Student: The target is a FeoA-like domain protein from Pirellulaceae: MFPDIPLNMVQPGSVVRISQVVGGQDDVKRMAEMGLQTGTEVEMLQSGSPCIVRVGQSKLCFRQSDVLNILVSTD

The starting antibody Fv is: VH: EVTLKESGPALVKPTQTLTLTCTFSGFSLSYSTVDVGWIRQPPGKALEWLANINWRDKKYYNPSLKNRLTISKDTSKNQVVLTMTNMDPVDTATYYCARELNEAFDVWGQGTMVTVSS VL: DIQMTQSPSSLSASVGDRVTITCLASEDISFLLAWYQQKPGKAPKLLIYAADTLQSGVPSRFSGSGSGTDYTLTISSLQPEDFATYYCQQLDDQKYTFGGGTKVEIK

Modelled complex:
Amino acid sequence: MFPDIPLNMVQPGSVVRISQVVGGQDDVKRMAEMGLQTGTEVEMLQSGSPCIVRVGQSKLCFRQSDVLNILVSTD
Amino acid sequence: EVTLKESGPALVKPTQTLTLTCTFSGFSLSYSTVDVGWIRQPPGKALEWLANINWRDKKYYNPSLKNRLTISKDTSKNQVVLTMTNMDPVDTATYYCARELNEAFDVWGQGTMVTVSS
Amino acid sequence: DIQMTQSPSSLSASVGDRVTITCLASEDISFLLAWYQQKPGKAPKLLIYAADTLQSGVPSRFSGSGSGTDYTLTISSLQPEDFATYYCQQLDDQKYTFGGGTKVEIK
């Protein structure tokens, strides 16, 4: 079992699963509205700034600081 | 469905302060977070970005106008407010509010025309 | 500040034509580019974000491409409803910059 890591540490091309969104209630709500909630599978397309991920058929583009609050499992 | 609507005066005299309100419908800001921008368009001219306020209440302004602009958000009223001081006839434009997502404006209000004249 | 040069400023085309509109940024914008369509008297409509990602509900004849400083919107087969003005837009150090627009007119 590996510890969860921040989403911004995932290498491009990898598919990971969100384990936790860390932050206040508004942070968690914001990420869930974008489709980033516990159990969601995401593909890292571009790390850094901007960060680009794929969730289903959608690409999401956001600032790197926002992804520091998202933990993923690589199991 | 998220929709936005701009409200404010249609006519403003030079030197007055313009206050515009953007009201969200279809969602309550108490259980969703929204990033909002203001954009204007003079008649027959290109779009010009004015200001943004993000979900953490961080504010961004067009540098050429920043001394004249103030943006604020009231989540309890589902509203974002833009204030622009010292209005001039060159500020005559249609003013839009829009939701920002993915570093783009994906939902726009219908716009409100503001004319600045004596 | 990043300057955006959109070209052409206008063009005339016929239904069925392939139309290409370009935006040139003064520095690398790393795919942070969106395309909008605006019809007279209406608000802009988002077509494409992140340079090449089609917004939900936008017809597949619209496509975006490019990287670095050079970005392109393509309409593969122009339809009557596509006669409009098109804008590109990018984010530069937390400010947005729109291109000057491209008016697509019926020939």
């Amino acid at each position: 079992m590996f510890p969860d890591i921040p989403l911004n540490m995932v290498q491009p091309g990898s598919v990971v699963r969100i384990s936790q969104v860390v932050g206040g209630q508004d942070d968690v709500k914001r990420m869930a509205e974008m489709g980033l909630q516990t159990g969601t599978e995401v593909e890292m397309l571009q790390s850094g700034s901007p960060c680009i991920v794929r969730v289903g058929q959608s690409k999401l583009c956001f600032r790197q600081s926002d992804v520091l609050n998202i933990l993923v499992s690589t199991d | 469905e998220v929709t936005l609507k701009e409200s404010g005066p249609a006519l403003v005299k030079p030197t007055q302060t313009l206050t515009l309100t953007c009201t969200f419908s279809g969602f309550s800001l108490s259980y969703s977070t929204v990033d909002v921008g203001w954009i204007r368009q003079p008649p027959g001219k290109a779009l010009e970005w004015l200001a943004n306020i993000n979900w953490r209440d961080k504010k961004y302004y067009n540098p050429s106008l920043k001394n004249r602009l103030t943006i604020s958000k009231d989540t309890s009223k589902n509203q974002v407010v833009l204030t622009m001081t010292n209005m001039d006839p060159v500020d005559t434009a249609t003013y839009y509010c829009a939701r920002e997502l993915n570093e783009a404006f994906d939902v726009w209000g219908q716009g409100t025309m503001v004319t600045v004249s004596s | 500040d990043i300057q955006m040069t959109q070209s052409p400023s206008s063009l005339s085309a016929s239904v069925g034509d392939r139309v290409t509109i370009t935006c040139l940024a003064s520095e690398d914008i790393s795919f942070l580019l969106a395309w909008y369509q605006q019809k007279p008297g209406k608000a802009p409509k988002l077509l494409i974000y992140a340079a090449d990602t089609l917004q939900s509900g936008v017809p597949s004849r619209f496509s975006g491409s490019g990287s670095g400083t050079d970005y392109t919107l393509t309409i593969s087969s122009l339809q009557p409803e596509d006669f409009a003005t098109y804008y590109c837009q990018q984010l530069d150090d937390q400010k947005y910059t729109f291109g000057g627009g491209t008016k697509v007119e019926i020939k």

Where do they meet?

Tutor: The heavy chain faces a helix bearing D27, R30 and E33, and both chains reach the stretch from K59 to R63. Target residues have no prefix, while binder residues take H: or L:, numbered sequentially along each chain. Every structure and outcome here is computed, with nothing measured in a lab.

Student: Round one makes H:S32->M and L:Y49->E. The serine grazes K29 and E33, and the tyrosine hydrogen-bonds to K59's backbone. Is this worth synthesizing for tighter binding?

Tutor: No, it is predicted to bind worse. No reliable pose emerges, so the cause is unclear.

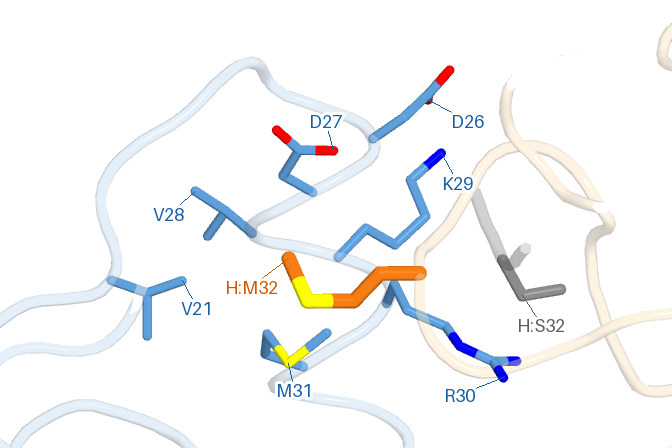
H:S32->M is overlaid on the parent pose near K29 and R30, with the old side chain gray, the new orange and target residues blue. Only one of the repeated predictions is pictured each time, with dashes for its possible hydrogen bonds; the text goes by what most predictions agree on, which may be fewer bonds.

Student: L:S30->D and L:D52->K change residues that brush Q46 and P50, and K59, respectively. True or false: binding weakens?

Tutor: True, as modelled. The pose is uncertain, though a lysine near K59 might be repelled.

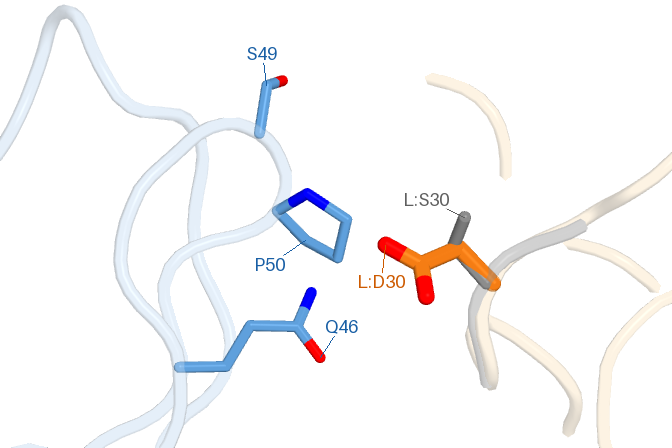
L:S30->D is overlaid on the parent pose beside Q46 and P50.

Student: How do H:Y31->T and H:T33->P fare? The tyrosine skims K29 and E33, while H:T33 rests against R30 and bonds through its backbone to E33.

Tutor: About equally in the prediction, so the parent sequence stays. Proline meets D26, K29 and R30 but lacks the E33 bond. Gains elsewhere, including an H:E100 salt bridge to R63, may compensate.

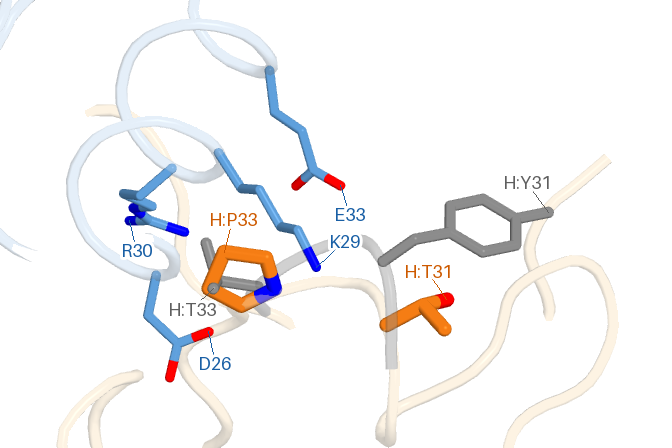
H:Y31->T and H:T33->P appear with D26, K29, R30 and E33.

Student: H:R56 forms a salt bridge with D27. Is H:R56->H deleterious?

Tutor: Yes, it is predicted to be. There is no dependable pose, but a shorter, mostly neutral histidine probably cannot keep that bridge.

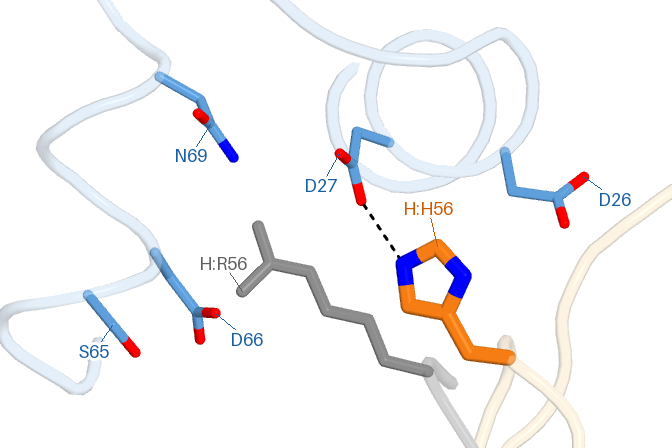
H:R56->H appears with D26, D27 and D66.

Student: H:E103 lies against R63 and pairs with its charge. Does H:E103->F push affinity up or down?

Tutor: Predicted affinity goes far up, and this becomes the parent sequence. The ring contacts C61, F62 and R63, while H:N102 gains a bond to K59's backbone. Covering this patch apparently outweighs a salt bridge.

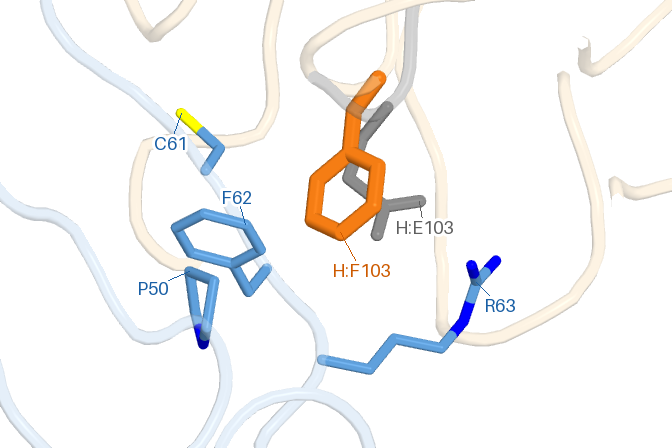
H:E103->F appears with C61, F62 and R63.

Student: H:L101 touches M34, and L:D92 has no steady partner. Would one anticipate weaker binding from H:L101->Y with L:D92->Y?

Tutor: No, better binding is expected, and both carry forward. H:Y101 keeps M34, and L:Y92's backbone bonds to R63. L:S30 gains Q46 and P50 and L:F31 gains I52, although light-chain hydrogen bonds to K59 go. The light chain may sit better, but neither mutation can be credited alone.

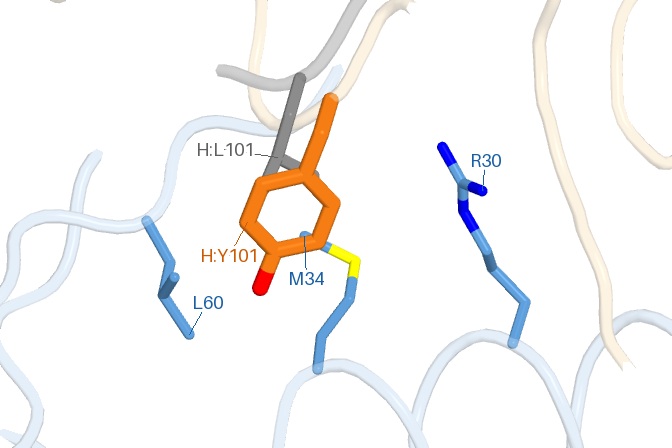
H:L101->Y appears with R30, M34 and L60.

Student: L:F31 now covers Q46 and I52, and L:D52 forms a salt bridge with K59. Is L:F31->V with L:D52->Y worth making?

Tutor: No, predicted binding is far worse. Without a trustworthy pose, I can only suspect the lost ring at L:31 and lost charge at L:52.

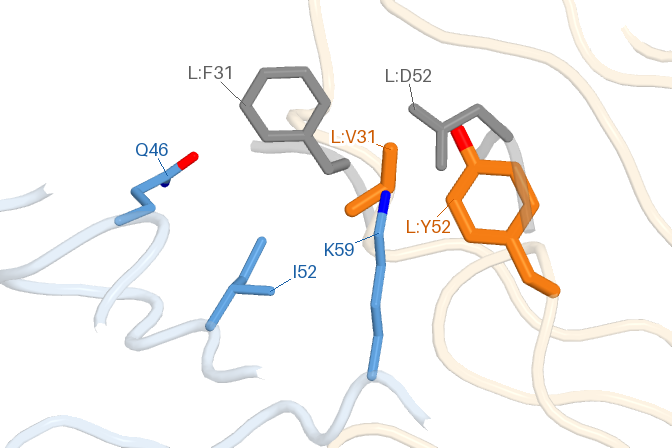
L:F31->V and L:D52->Y appear with Q46, I52 and K59.

Student: L:L32 sits against P50 and C61. True or false: L:L32->F binds less tightly?

Tutor: True, by prediction. The ring adds I52, but L:F31 loses that contact and L:S30 loses Q46 and P50. The extra bulk seems to displace its neighbours.

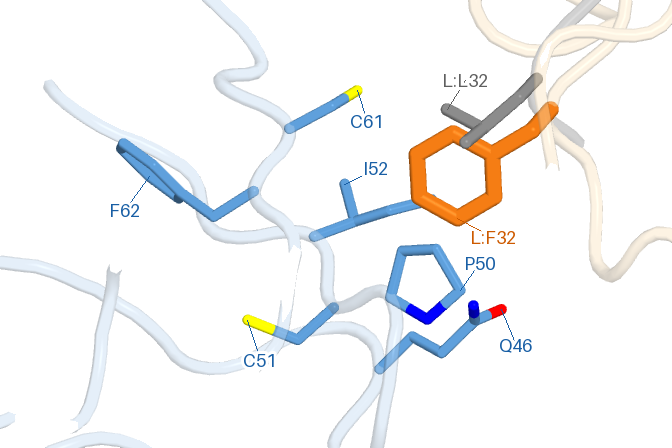
L:L32->F appears with P50, I52 and C61.

Student: H:N102 bonds to the backbone of K59 and C61 and touches L60. How does H:N102->Y fare?

Tutor: Far worse in the model. Tyrosine keeps L60 and bonds to M34's backbone, while H:Y101 loses M34. The strand bonds vanish, suggesting that the small amide is what suits this backbone.

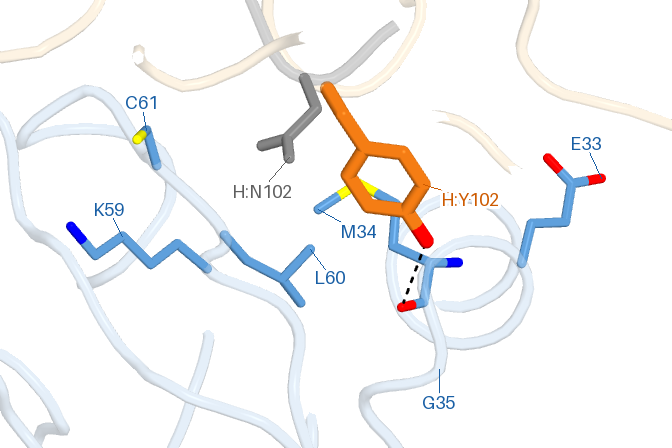
H:N102->Y appears with M34, K59, L60 and C61.

Student: H:S30 only grazes K29, and L:D52 pairs with K59. Is H:S30->D with L:D52->E deleterious?

Tutor: Yes, severely so in the prediction, with no settled pose. Glutamate keeps the charge and may be too long, but the heavy-chain mutation could equally be responsible.

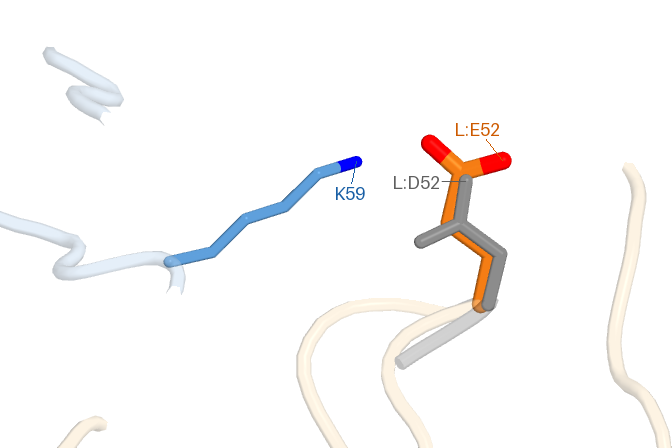
L:D52->E is overlaid on the parent pose beside K59.

Student: H:S32 skims K29 and E33, while H:W55 contacts D26, R30 and D66 and bonds to D27. Which way do H:S32->Y and H:W55->Y move affinity?

Tutor: Up, as computed, and both join the parent sequence. H:Y32 still makes little contact. H:Y55 lies against D26, D27 and R30, keeping the D27 bond. H:T33 gains a bond to R30 and contact with E33, and L:A50 reaches K59. Together the mutations may seat the helix more snugly.

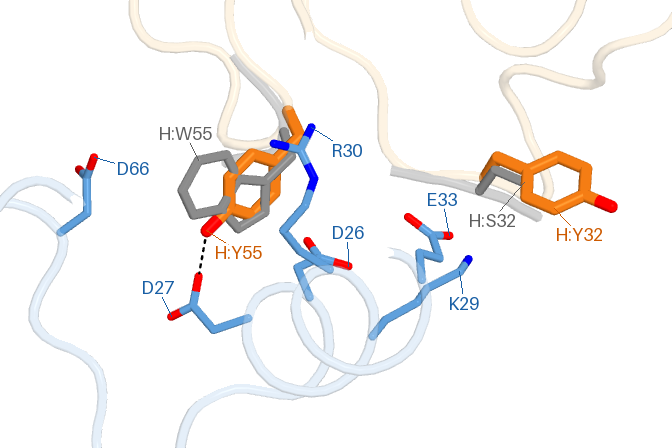
H:S32->Y and H:W55->Y appear with D27, K29, R30 and E33.

Student: H:R56 pairs with D27, and H:F103 covers C61, F62 and R63. Should I expect weaker binding from H:R56->Y with H:F103->M?

Tutor: Yes, weaker binding is predicted. Tyrosine touches and hydrogen-bonds to D27, methionine keeps the same partners, and L:S30 loses its Q46 bond. The cost may lie in giving up arginine's charge, phenylalanine's flat face, or both.

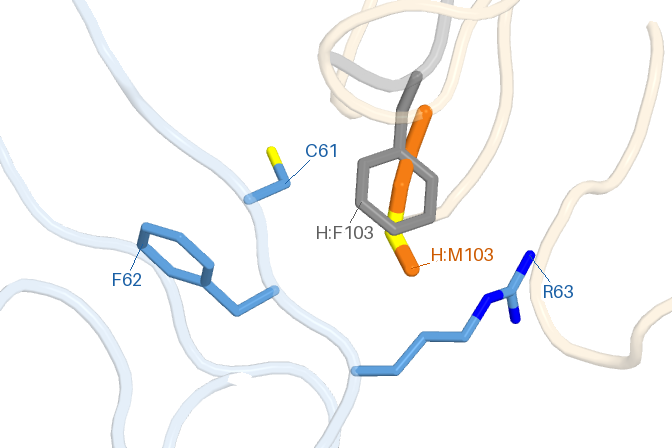
H:F103->M appears with C61, F62 and R63.

Student: L:F31 rests on Q46 and I52, and L:L91's backbone bonds to R63. Would L:F31->M with L:L91->Y merit synthesis?

Tutor: No, it is expected to bind much worse. Both new residues scarcely reach those partners, and L:Y92 also loses its R63 bond. Poorer packing and a shifted loop are plausible causes.

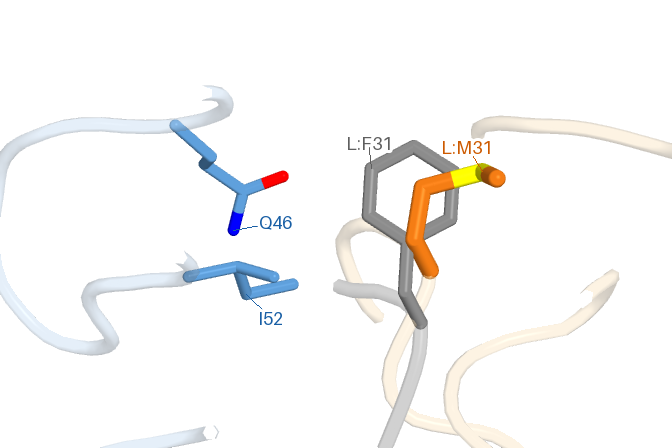
L:F31->M appears with Q46 and I52.

Student: H:F103->W and L:Y92->E replace the ring on C61, F62 and R63, and a tyrosine that touches P50 and bonds to R63. True or false: binding loosens?

Tutor: True, and the predicted drop is large. Tryptophan bonds to C61's backbone but loses F62. Glutamate keeps the backbone bond to R63 but loses P50, and L:L91 releases R63. Tryptophan may be oversized, and glutamate a poor cover for proline.

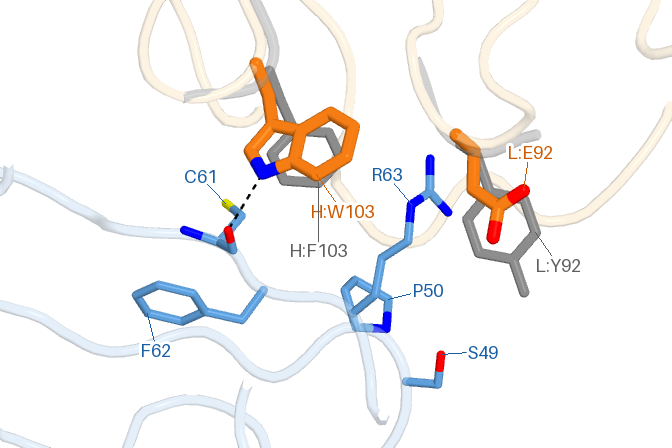
H:F103->W and L:Y92->E appear with P50, C61, F62 and R63.

Student: L:D52 pairs with K59, and L:Q94 leans on R63. How does the round with L:D52->Q and L:Q94->H go?

Tutor: Far worse, as modelled. L:Q52 bonds to Q46 instead, L:S30 loses Q46 and P50, and histidine hardly meets R63. The missing salt bridge probably contributes, though its effect is not isolated.

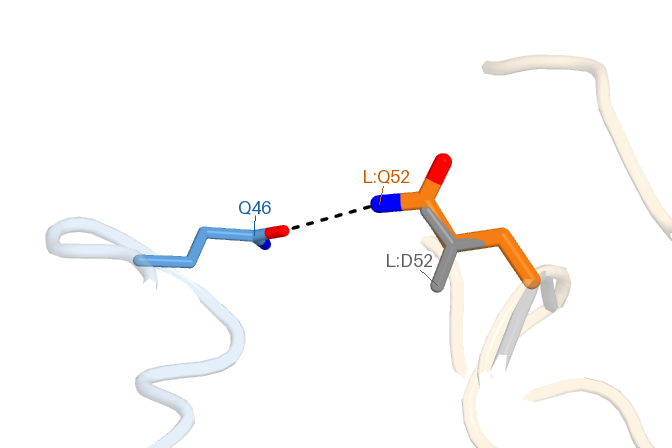
L:D52->Q appears beside Q46, with the old binder overlaid on the new pose.

Student: H:N102 bonds to the backbone of K59 and C61, and L:Y49 lies against K59. Does H:N102->I with L:Y49->W harm binding?

Tutor: Yes, the predicted harm is large. Tryptophan keeps K59, but L:F31 loses Q46 and I52. Isoleucine touches L60 and C61, yet its side chain cannot hydrogen-bond, which again suggests that the amide matters.

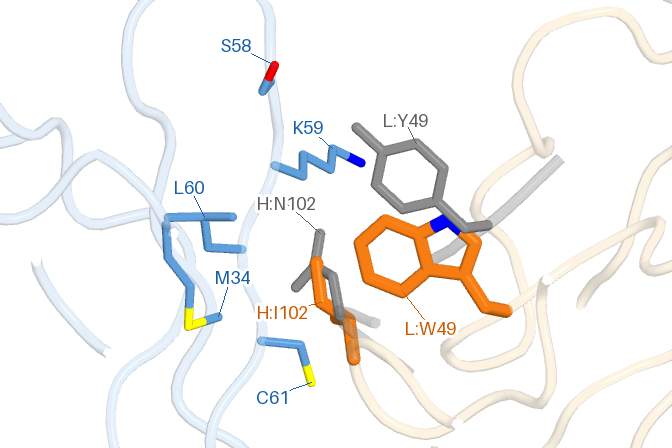
H:N102->I and L:Y49->W appear with K59, L60 and C61.

Student: Which design ranks highest overall?

Tutor: The one carrying H:S32->Y, H:W55->Y, H:L101->Y, H:E103->F and L:D92->Y, predicted to bind far better than the start, with a confidently modelled interface: VH: EVTLKESGPALVKPTQTLTLTCTFSGFSLSYYTVDVGWIRQPPGKALEWLANINYRDKKYYNPSLKNRLTISKDTSKNQVVLTMTNMDPVDTATYYCAREYNFAFDVWGQGTMVTVSS VL: DIQMTQSPSSLSASVGDRVTITCLASEDISFLLAWYQQKPGKAPKLLIYAADTLQSGVPSRFSGSGSGTDYTLTISSLQPEDFATYYCQQLYDQKYTFGGGTKVEIK

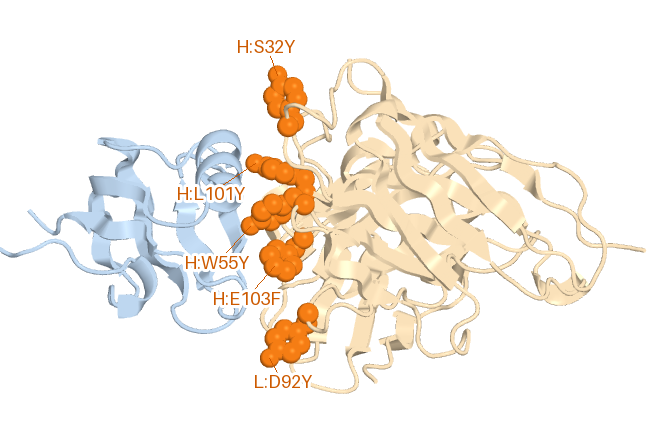
The whole complex shows the target in pale blue and the binder in pale orange, with side chains that differ from the start as orange spheres.

Student: What does this target want from a binder?

Tutor: Along the strand, the predictions favor phenylalanine at H:103 over C61, F62 and R63, asparagine at H:102 for backbone hydrogen bonds, and leucine at L:32 against P50 and C61. At the helix they favor arginine at H:56 opposite D27. Single mutations support each of these, whereas H:D35's salt bridge to R30 is never varied.

Paired mutations give softer support for tyrosines at H:32, H:55, H:101 and L:92, phenylalanine at L:31 on Q46 and I52, and aspartate at L:52 facing K59. The predictions argue against extra bulk at L:32, H:102 and perhaps H:103, against removing the charges facing D27 and K59, and against disturbing the light-chain backbone that holds R63.